# Nanobody variants against a Cyclobacteriaceae zinc protease

The target is an ATP-dependent zinc protease from Cyclobacteriaceae, possibly a single domain of it.

Target sequence: MKIIGRKERIHLPDWGVKNIIAKVDTGAYTSSIHCSHIAVDDGGVLHFVVLDPSHKQYKNTVQQTSTYEVKKVTSSSGQSEMRYKVKTRVVIFEEEIEAEFTLTNRSEMKYPILLGRKLLKGRFLVDVSKMYLAKKSKRTAL

Starting nanobody, numbered sequentially along the chain: QVQLVETGGGLVQPGGSLRLSCTASGFTISDYWMTWYRQAPGKQRELVAVITDSGSATNYTDSVRGRFTISRDNTKNMVYLQMNSLKPEDTAVYYCNVLSRRSWGQGTQVTVSS

Modelled complex:
């Protein structure tokens, strides 16, 4: 198993996102990514915009998919919201991983991508004293 | 009454340009993602372009990418489709709509023919 630091640089090639910092979050089961816009059309197609203009990797492009999961999530305050989960390729340590991301709209987050236990399990051991162990050698191959 | 009225269609030669307008009344478009669809005779309606509520992000079907531009003016409650380098296969009735809405206006006819 490879060692992953508390933060790593990753690529999301399906969404044109390169060399973005993702924070490892062992408190979360499913990975998450900030999306500035999320909507479903009348045909059931999910439309979303990955990141927002404050991020260098922002690609002002609407993504769409017919393949996604929806979960109703109730907060500790009793409020319910719909959460969408999509699959995409993640490139880290020169390897492609198909991973699931919950789409979240949180403009104030410093790290827009969190890597959860579902992605980490069976693949990585987390060393919280380290970061950016996956950097550099394959960024140019995308 | 929620209404979306499409204008600006017409007959144009191949390689020509048209600008379609969509005027919304009875609601404020600033809260909604807006779309252009088109329907050629005997074919299903297809998504042409989409724009977010703020106008910050767009997308297009592959056959029009680089030739068509969706835009919006939330202060005038209007959506536009600039169509350049028109081809005969762009001939269709064009409709604007809110992304999730199921009812349609009359549309505006675009005919590209020599």

All structures and binding changes here are computed predictions, not laboratory measurements.

## CDR3, CDR1 and the target's strands

Predicted affinity after L99S is sharply reduced from that of the starting design, our first reference. The binder's Leu99, in CDR3, packs against the target's Ala39, Asp41 and His47. With serine the complex cannot be modelled reliably, probably because a small polar side chain leaves that patch uncovered.

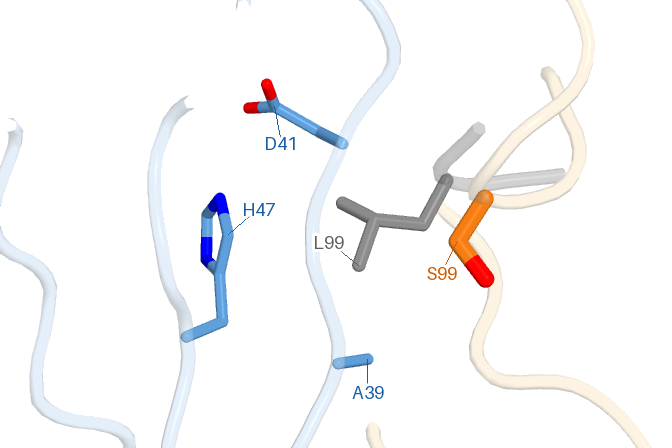
L99S on the earlier pose, with the old side chain gray, the new one orange and target Ala39, Asp41 and His47 blue. Dashes in these pictures mark polar contacts in a single prediction; the description keeps to bonds found in a majority of the models.

Swapping in W33F and L99I is predicted to make a much stronger binder, and this variant becomes the reference. In CDR1, Phe33 keeps tryptophan's contacts with the target's His37, Ala39 and His47 but gives up Ile38 and Val62. Ile99 covers the same residues as leucine, and the binder's Ser56 loses a hydrogen bond to target His37. The contacts do not explain the gain, and neither swap can be credited alone.

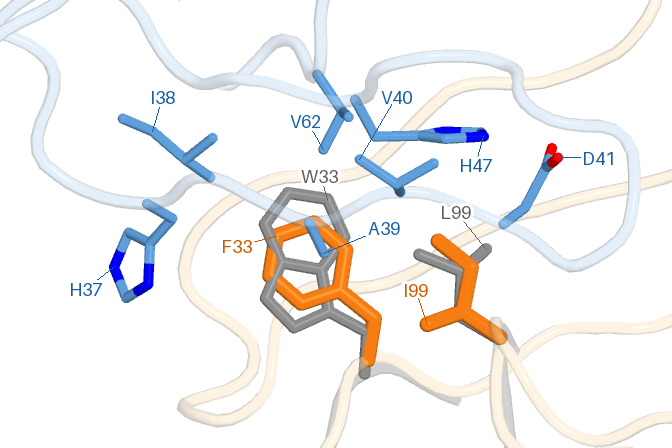
W33F and L99I beside target His37, Ala39, His47 and their neighbours.

The F33Y and V50T variant is set against the reference, and its predicted binding is far inferior, with no dependable pose. Each swap puts a hydroxyl into a packing contact: Phe33 lies on the target's Ala39 and two histidines, and Val50, in CDR2, on target Val62. Burying either hydroxyl without a partner could be costly.

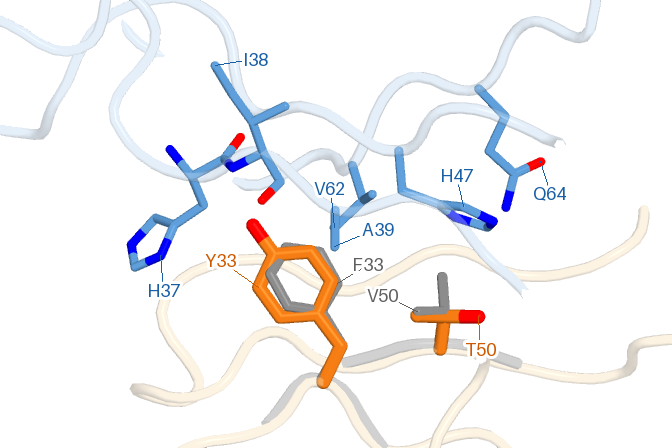
F33Y and V50T on the earlier pose, near target His37, Ala39, His47 and Val62.

## CDR2 and the target's histidines

Carrying T52V and D53E, the modelled complex appears more stable, and both swaps join the reference. Val52 packs on the target's His37 as threonine did, and Glu53 keeps the hydrogen bond that aspartate made to it. The binder's Phe33 also picks up target Ile38. A less polar surface at 52 or a longer reach at 53 may suit the histidine, but the two are not separated.

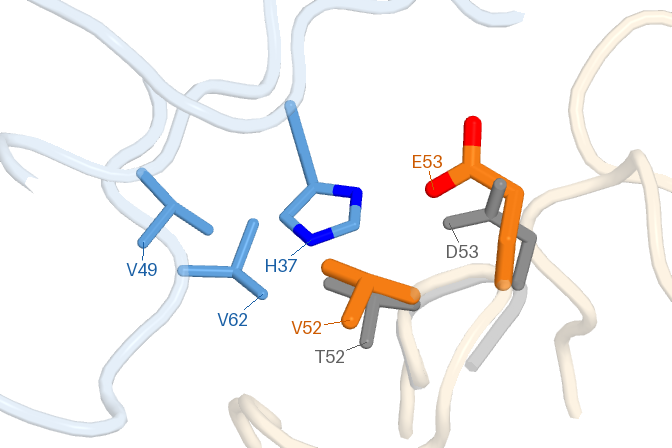
T52V and D53E with target His37, Val49 and Val62.

On this prediction, V52Q with I99N would make binding far weaker. The reference has Val52 on target His37 and Ile99 on the Ala39 patch, where its backbone also hydrogen-bonds to that of target Asp42. With polar amides replacing both hydrophobic side chains, no trustworthy pose emerges. Either could be responsible, though the result recalls serine at 99.

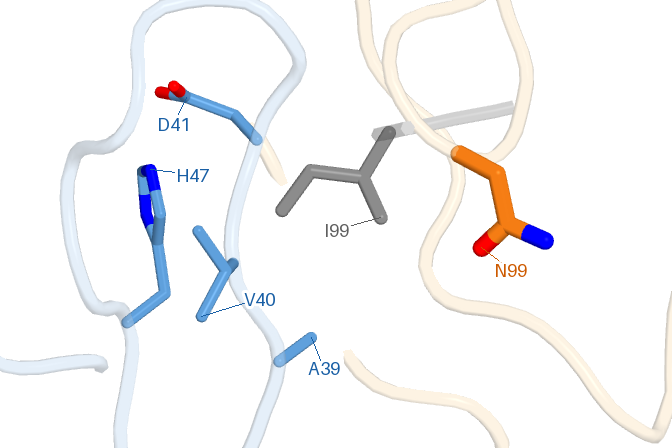
I99N on the earlier pose, facing target Ala39, Val40, Asp41 and His47.

Computed affinity after V50Q drops steeply. Gln50 packs against the target's His47 and hydrogen-bonds to it, but abandons valine's contact with target Val62. The new bond apparently cannot pay for placing a longer, polar side chain in a nonpolar spot.

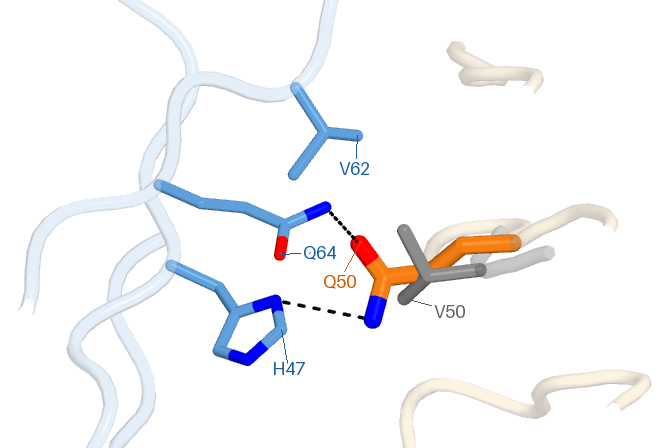
V50Q among target His47, Val62 and Gln64.

## CDR3 and the target's Asp41 and Asp42

Swapping in S100D and R102N is expected to leave a much weaker binder. In the reference, Ser100 grazes the target's Val40, Asp41 and Asp42, while Arg102 rests on Asp42. Asp100 finds no lasting contact, and Asn102 only brushes Asp42. The pose shifts, costing the binder's Ile99 its backbone bond and Phe33 its contact with target Ile38. Adding a negative charge and removing a positive one beside two aspartates plausibly causes repulsion.

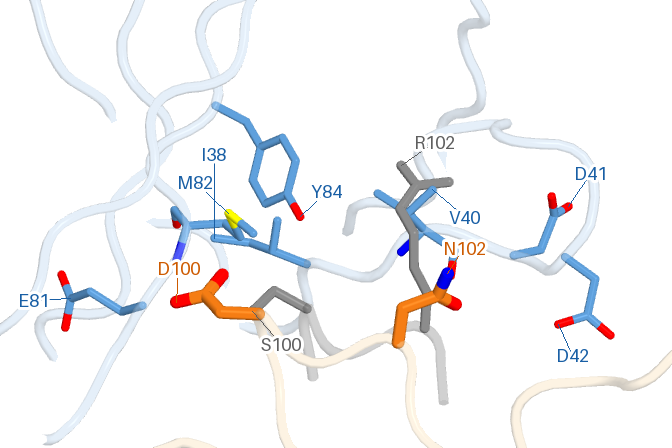
S100D and R102N near target Val40, Asp41 and Asp42, with the old binder laid onto the new pose.

Set against the reference, the R102H variant is inferior in predicted binding. Arginine reaches the target's Asp42, whereas histidine holds no consistent contact. This single swap suggests that arginine's length, and probably its charge, are useful here.

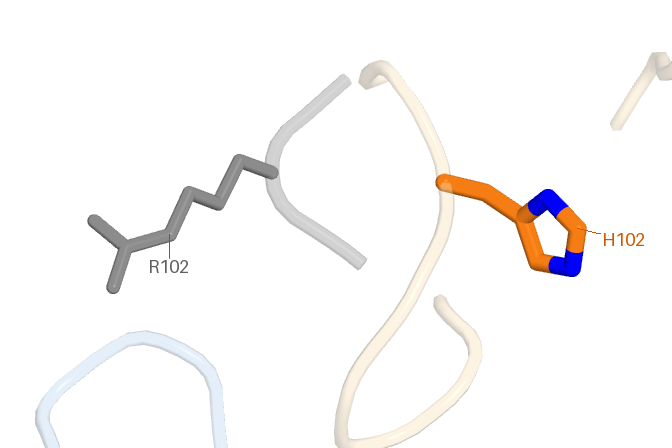
R102H, with the old binder laid onto the new pose and no target residue close enough to draw.

Carrying A57R and I99R, the complex appears far less stable in the prediction, and its arrangement is uncertain. The binder's Ala57, in CDR2, normally sits against the target's Val49 and Asn60, where arginine may not fit. At 99, a positive charge near target Asp41 might look attractive, but it replaces isoleucine's hydrophobic packing. Either swap could account for the loss.

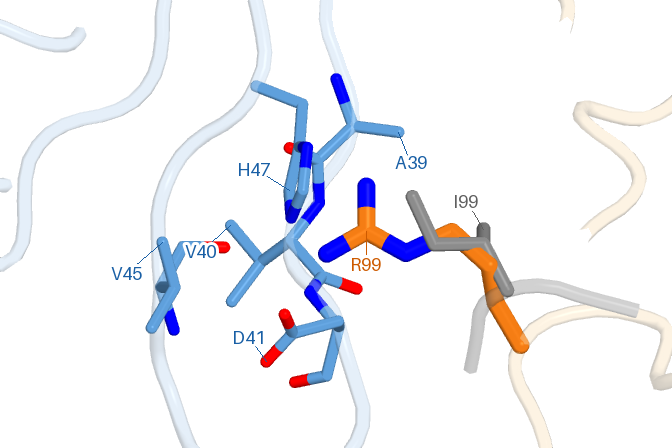
I99R on the earlier pose, with target Ala39, Asp41, Val45 and His47.

I99G with S100D would, as modelled, make binding much weaker, again without a credible pose. Glycine removes the side chain that covers the target's Ala39, Asp41 and His47, and may loosen the loop. Asp100 brings a negative charge to where serine skims the target's two aspartates. Both are plausible liabilities.

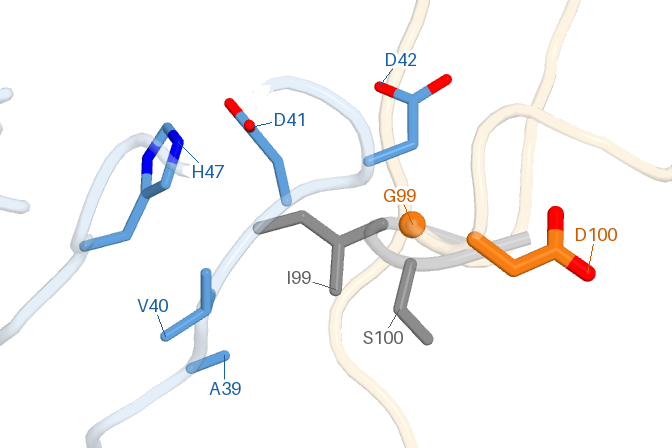
I99G and S100D on the earlier pose, beside target Ala39 to Asp42 and His47.

## CDR2 and the target's Tyr58 loop

Predicted affinity after S56D is improved, and the swap is kept in the reference. Serine made two hydrogen bonds to the target's Tyr58, one involving backbone. Aspartate keeps one to Tyr58 and makes a backbone-mediated bond to target Asn60. The binder's Ser54 now bonds to target His37, and its Asn59 packs on target Gln64, so the benefit may come from a better seating of CDR2 as a whole.

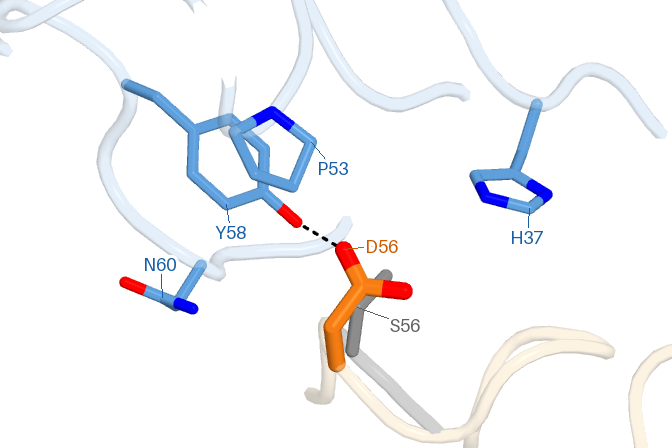
S56D with target His37, Pro53, Tyr58 and Asn60.

Swapping in A57N leaves a far weaker binder in the prediction. Asn57 retains alanine's packing on the target's Val49 and Asn60, and adds hydrogen bonds to Tyr58 and the Asn60 backbone. However, the binder's Asp56 loses its bonds to those same residues, and Ser54 loses its bond to target His37. The larger side chain seems to make its contacts at its neighbours' expense.

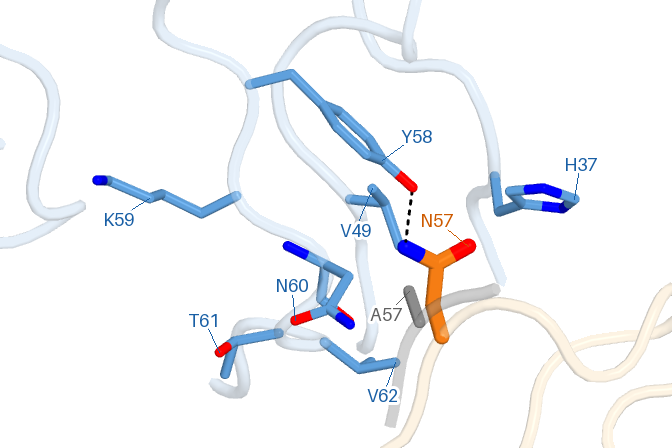
A57N beside target Val49 and the stretch from Tyr58 to Val62.

The S54N variant is indistinguishable from the reference in predicted binding, and is not carried forward. Asn54 merely grazes the target's His37, where serine formed a hydrogen bond. The binder's Ala57 gains target Thr61, while Asp56 loses its bond to target Tyr58 and Asn59 leaves target Gln64. Those lost contacts, and the Ser54 bond, therefore look dispensable or easily offset.

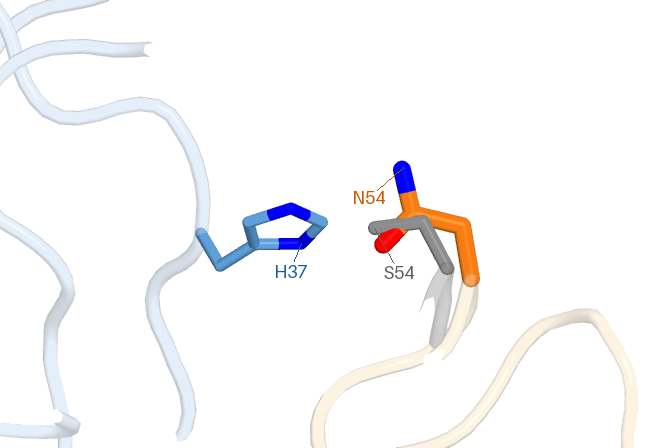
S54N next to target His37.

Carrying D56L and S100G, the computed complex appears less stable. Leucine cannot hydrogen-bond through its side chain, and makes only glancing contact with the target's Pro53, Tyr58 and Asn60. Gly100 touches the target as lightly as serine did. The bonds from binder Ser54 to target His37 and from Ile99 to the target's Asp42 backbone also disappear. Lost polar contacts at 56 could explain this, as could a more flexible CDR3.

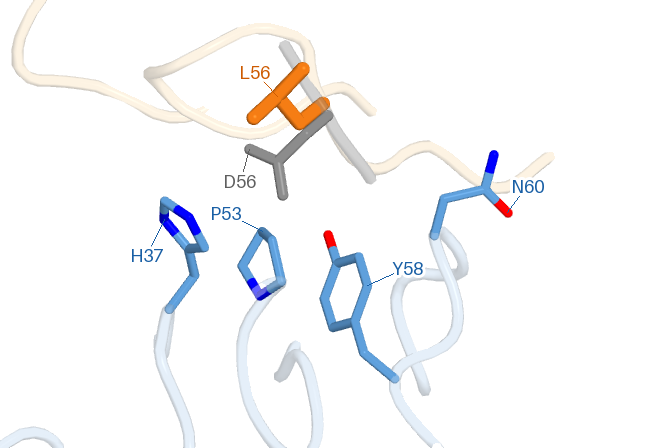
D56L with target His37, Pro53, Tyr58 and Asn60.

## The strand from His37 to Asp41

On this prediction, F33T with R102N would make binding weaker. Phenylalanine spans the target's His37, Ile38, Ala39 and His47, while threonine scarcely reaches His37. Asn102 keeps only a trace of arginine's contact with target Asp42. The binder's Val50 gains target His47 and Ser100 bonds to the target's Val40 backbone, but Ser54 loses its bond. The gains seem too small to offset two shortened side chains.

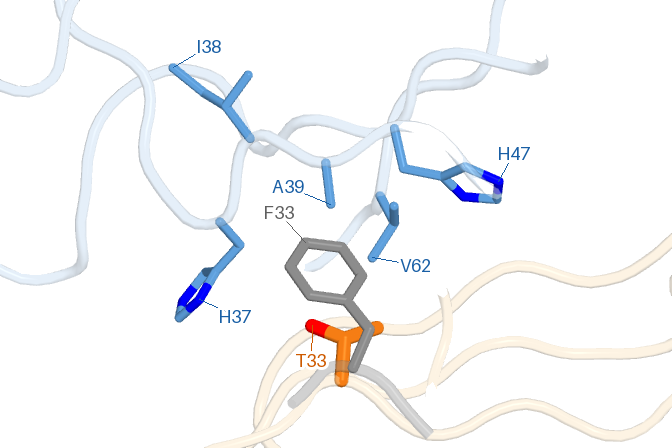
F33T facing target His37, Ile38, Ala39, His47 and Val62.

Modelled affinity after E53S and I99A is greatly reduced. Glu53 both packs on and hydrogen-bonds to the target's His37, which serine hardly reaches. Ala99 keeps only target Asp41 from isoleucine's contacts. The binder's framework residues Tyr37 and Leu47 now meet target Asp41 and His47 respectively, while its Phe33, Ser54 and Ala57 each lose a contact. The binder may be resettling around the gaps, without recovering what the larger side chains supplied.

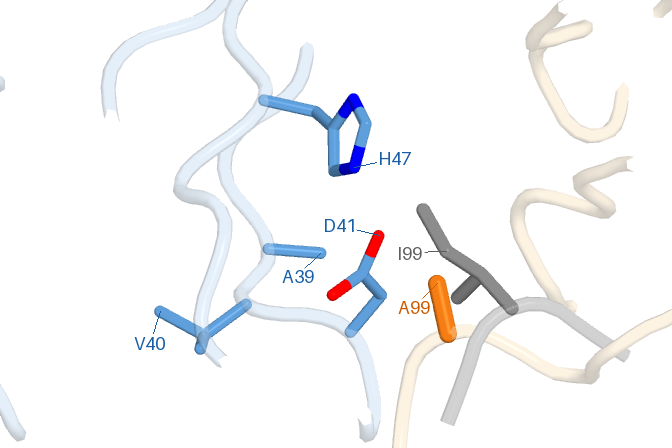
I99A with target Ala39, Val40, Asp41 and His47.

Swapping in E53Y is predicted to give a much weaker binder. Tyrosine still packs on the target's His37, but the hydrogen bonds to it from binder positions 53 and 54 both vanish. Since S54N gave up the latter at no net cost, the likelier cause is loss of the carboxylate, or the bulk of the ring.

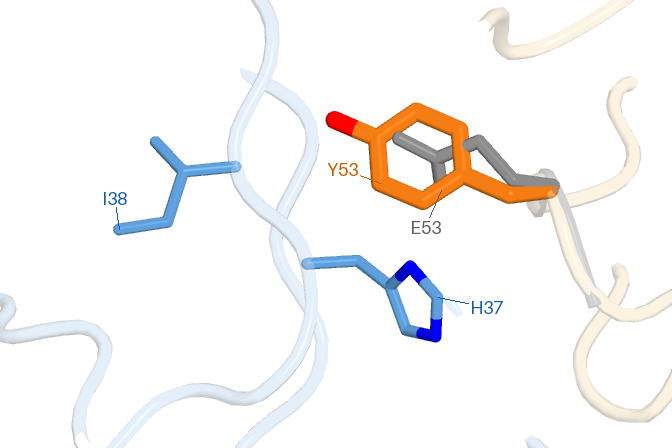
E53Y beside target His37 and Ile38.

## What this target wants

The best design carries W33F, T52V, D53E, S56D and L99I. It is predicted to bind far better than the starting nanobody, with a confidently modelled interface.

Final sequence: QVQLVETGGGLVQPGGSLRLSCTASGFTISDYFMTWYRQAPGKQRELVAVIVESGDATNYTDSVRGRFTISRDNTKNMVYLQMNSLKPEDTAVYYCNVISRRSWGQGTQVTVSS

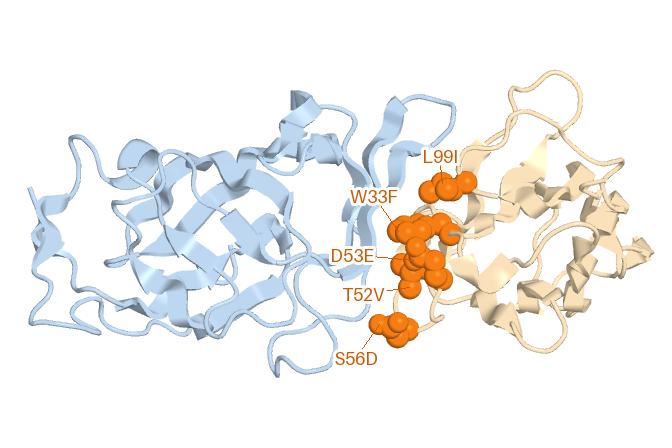
The final complex, target pale blue and binder pale orange, with side chains that differ from the start as orange spheres.

The predictions favor hydrophobic cover for the target's Ala39 and His47, supplied by the binder's Phe33 and Ile99. Every variant with a small, polar or charged residue at 99 fares much worse, although only serine is tested alone. Around target His37 they favor valine at binder position 52 and an acid at 53, with glutamate in the best combination, while 54 accepts serine or asparagine.

Along the target's Tyr58 to Val62 stretch, the models prefer Asp56, a small Ala57 and a nonpolar Val50. The binder's Thr58 and Asn59, never varied, hydrogen-bond to the target backbone there. Near target Asp42, the models favor Arg102 and probably no acid at 100. Above all, they argue against trading hydrophobic packing for polar groups, or crowding CDR2 to gain a hydrogen bond: Gln50 and Asn57 both make new bonds, and both are predicted to bind far more weakly.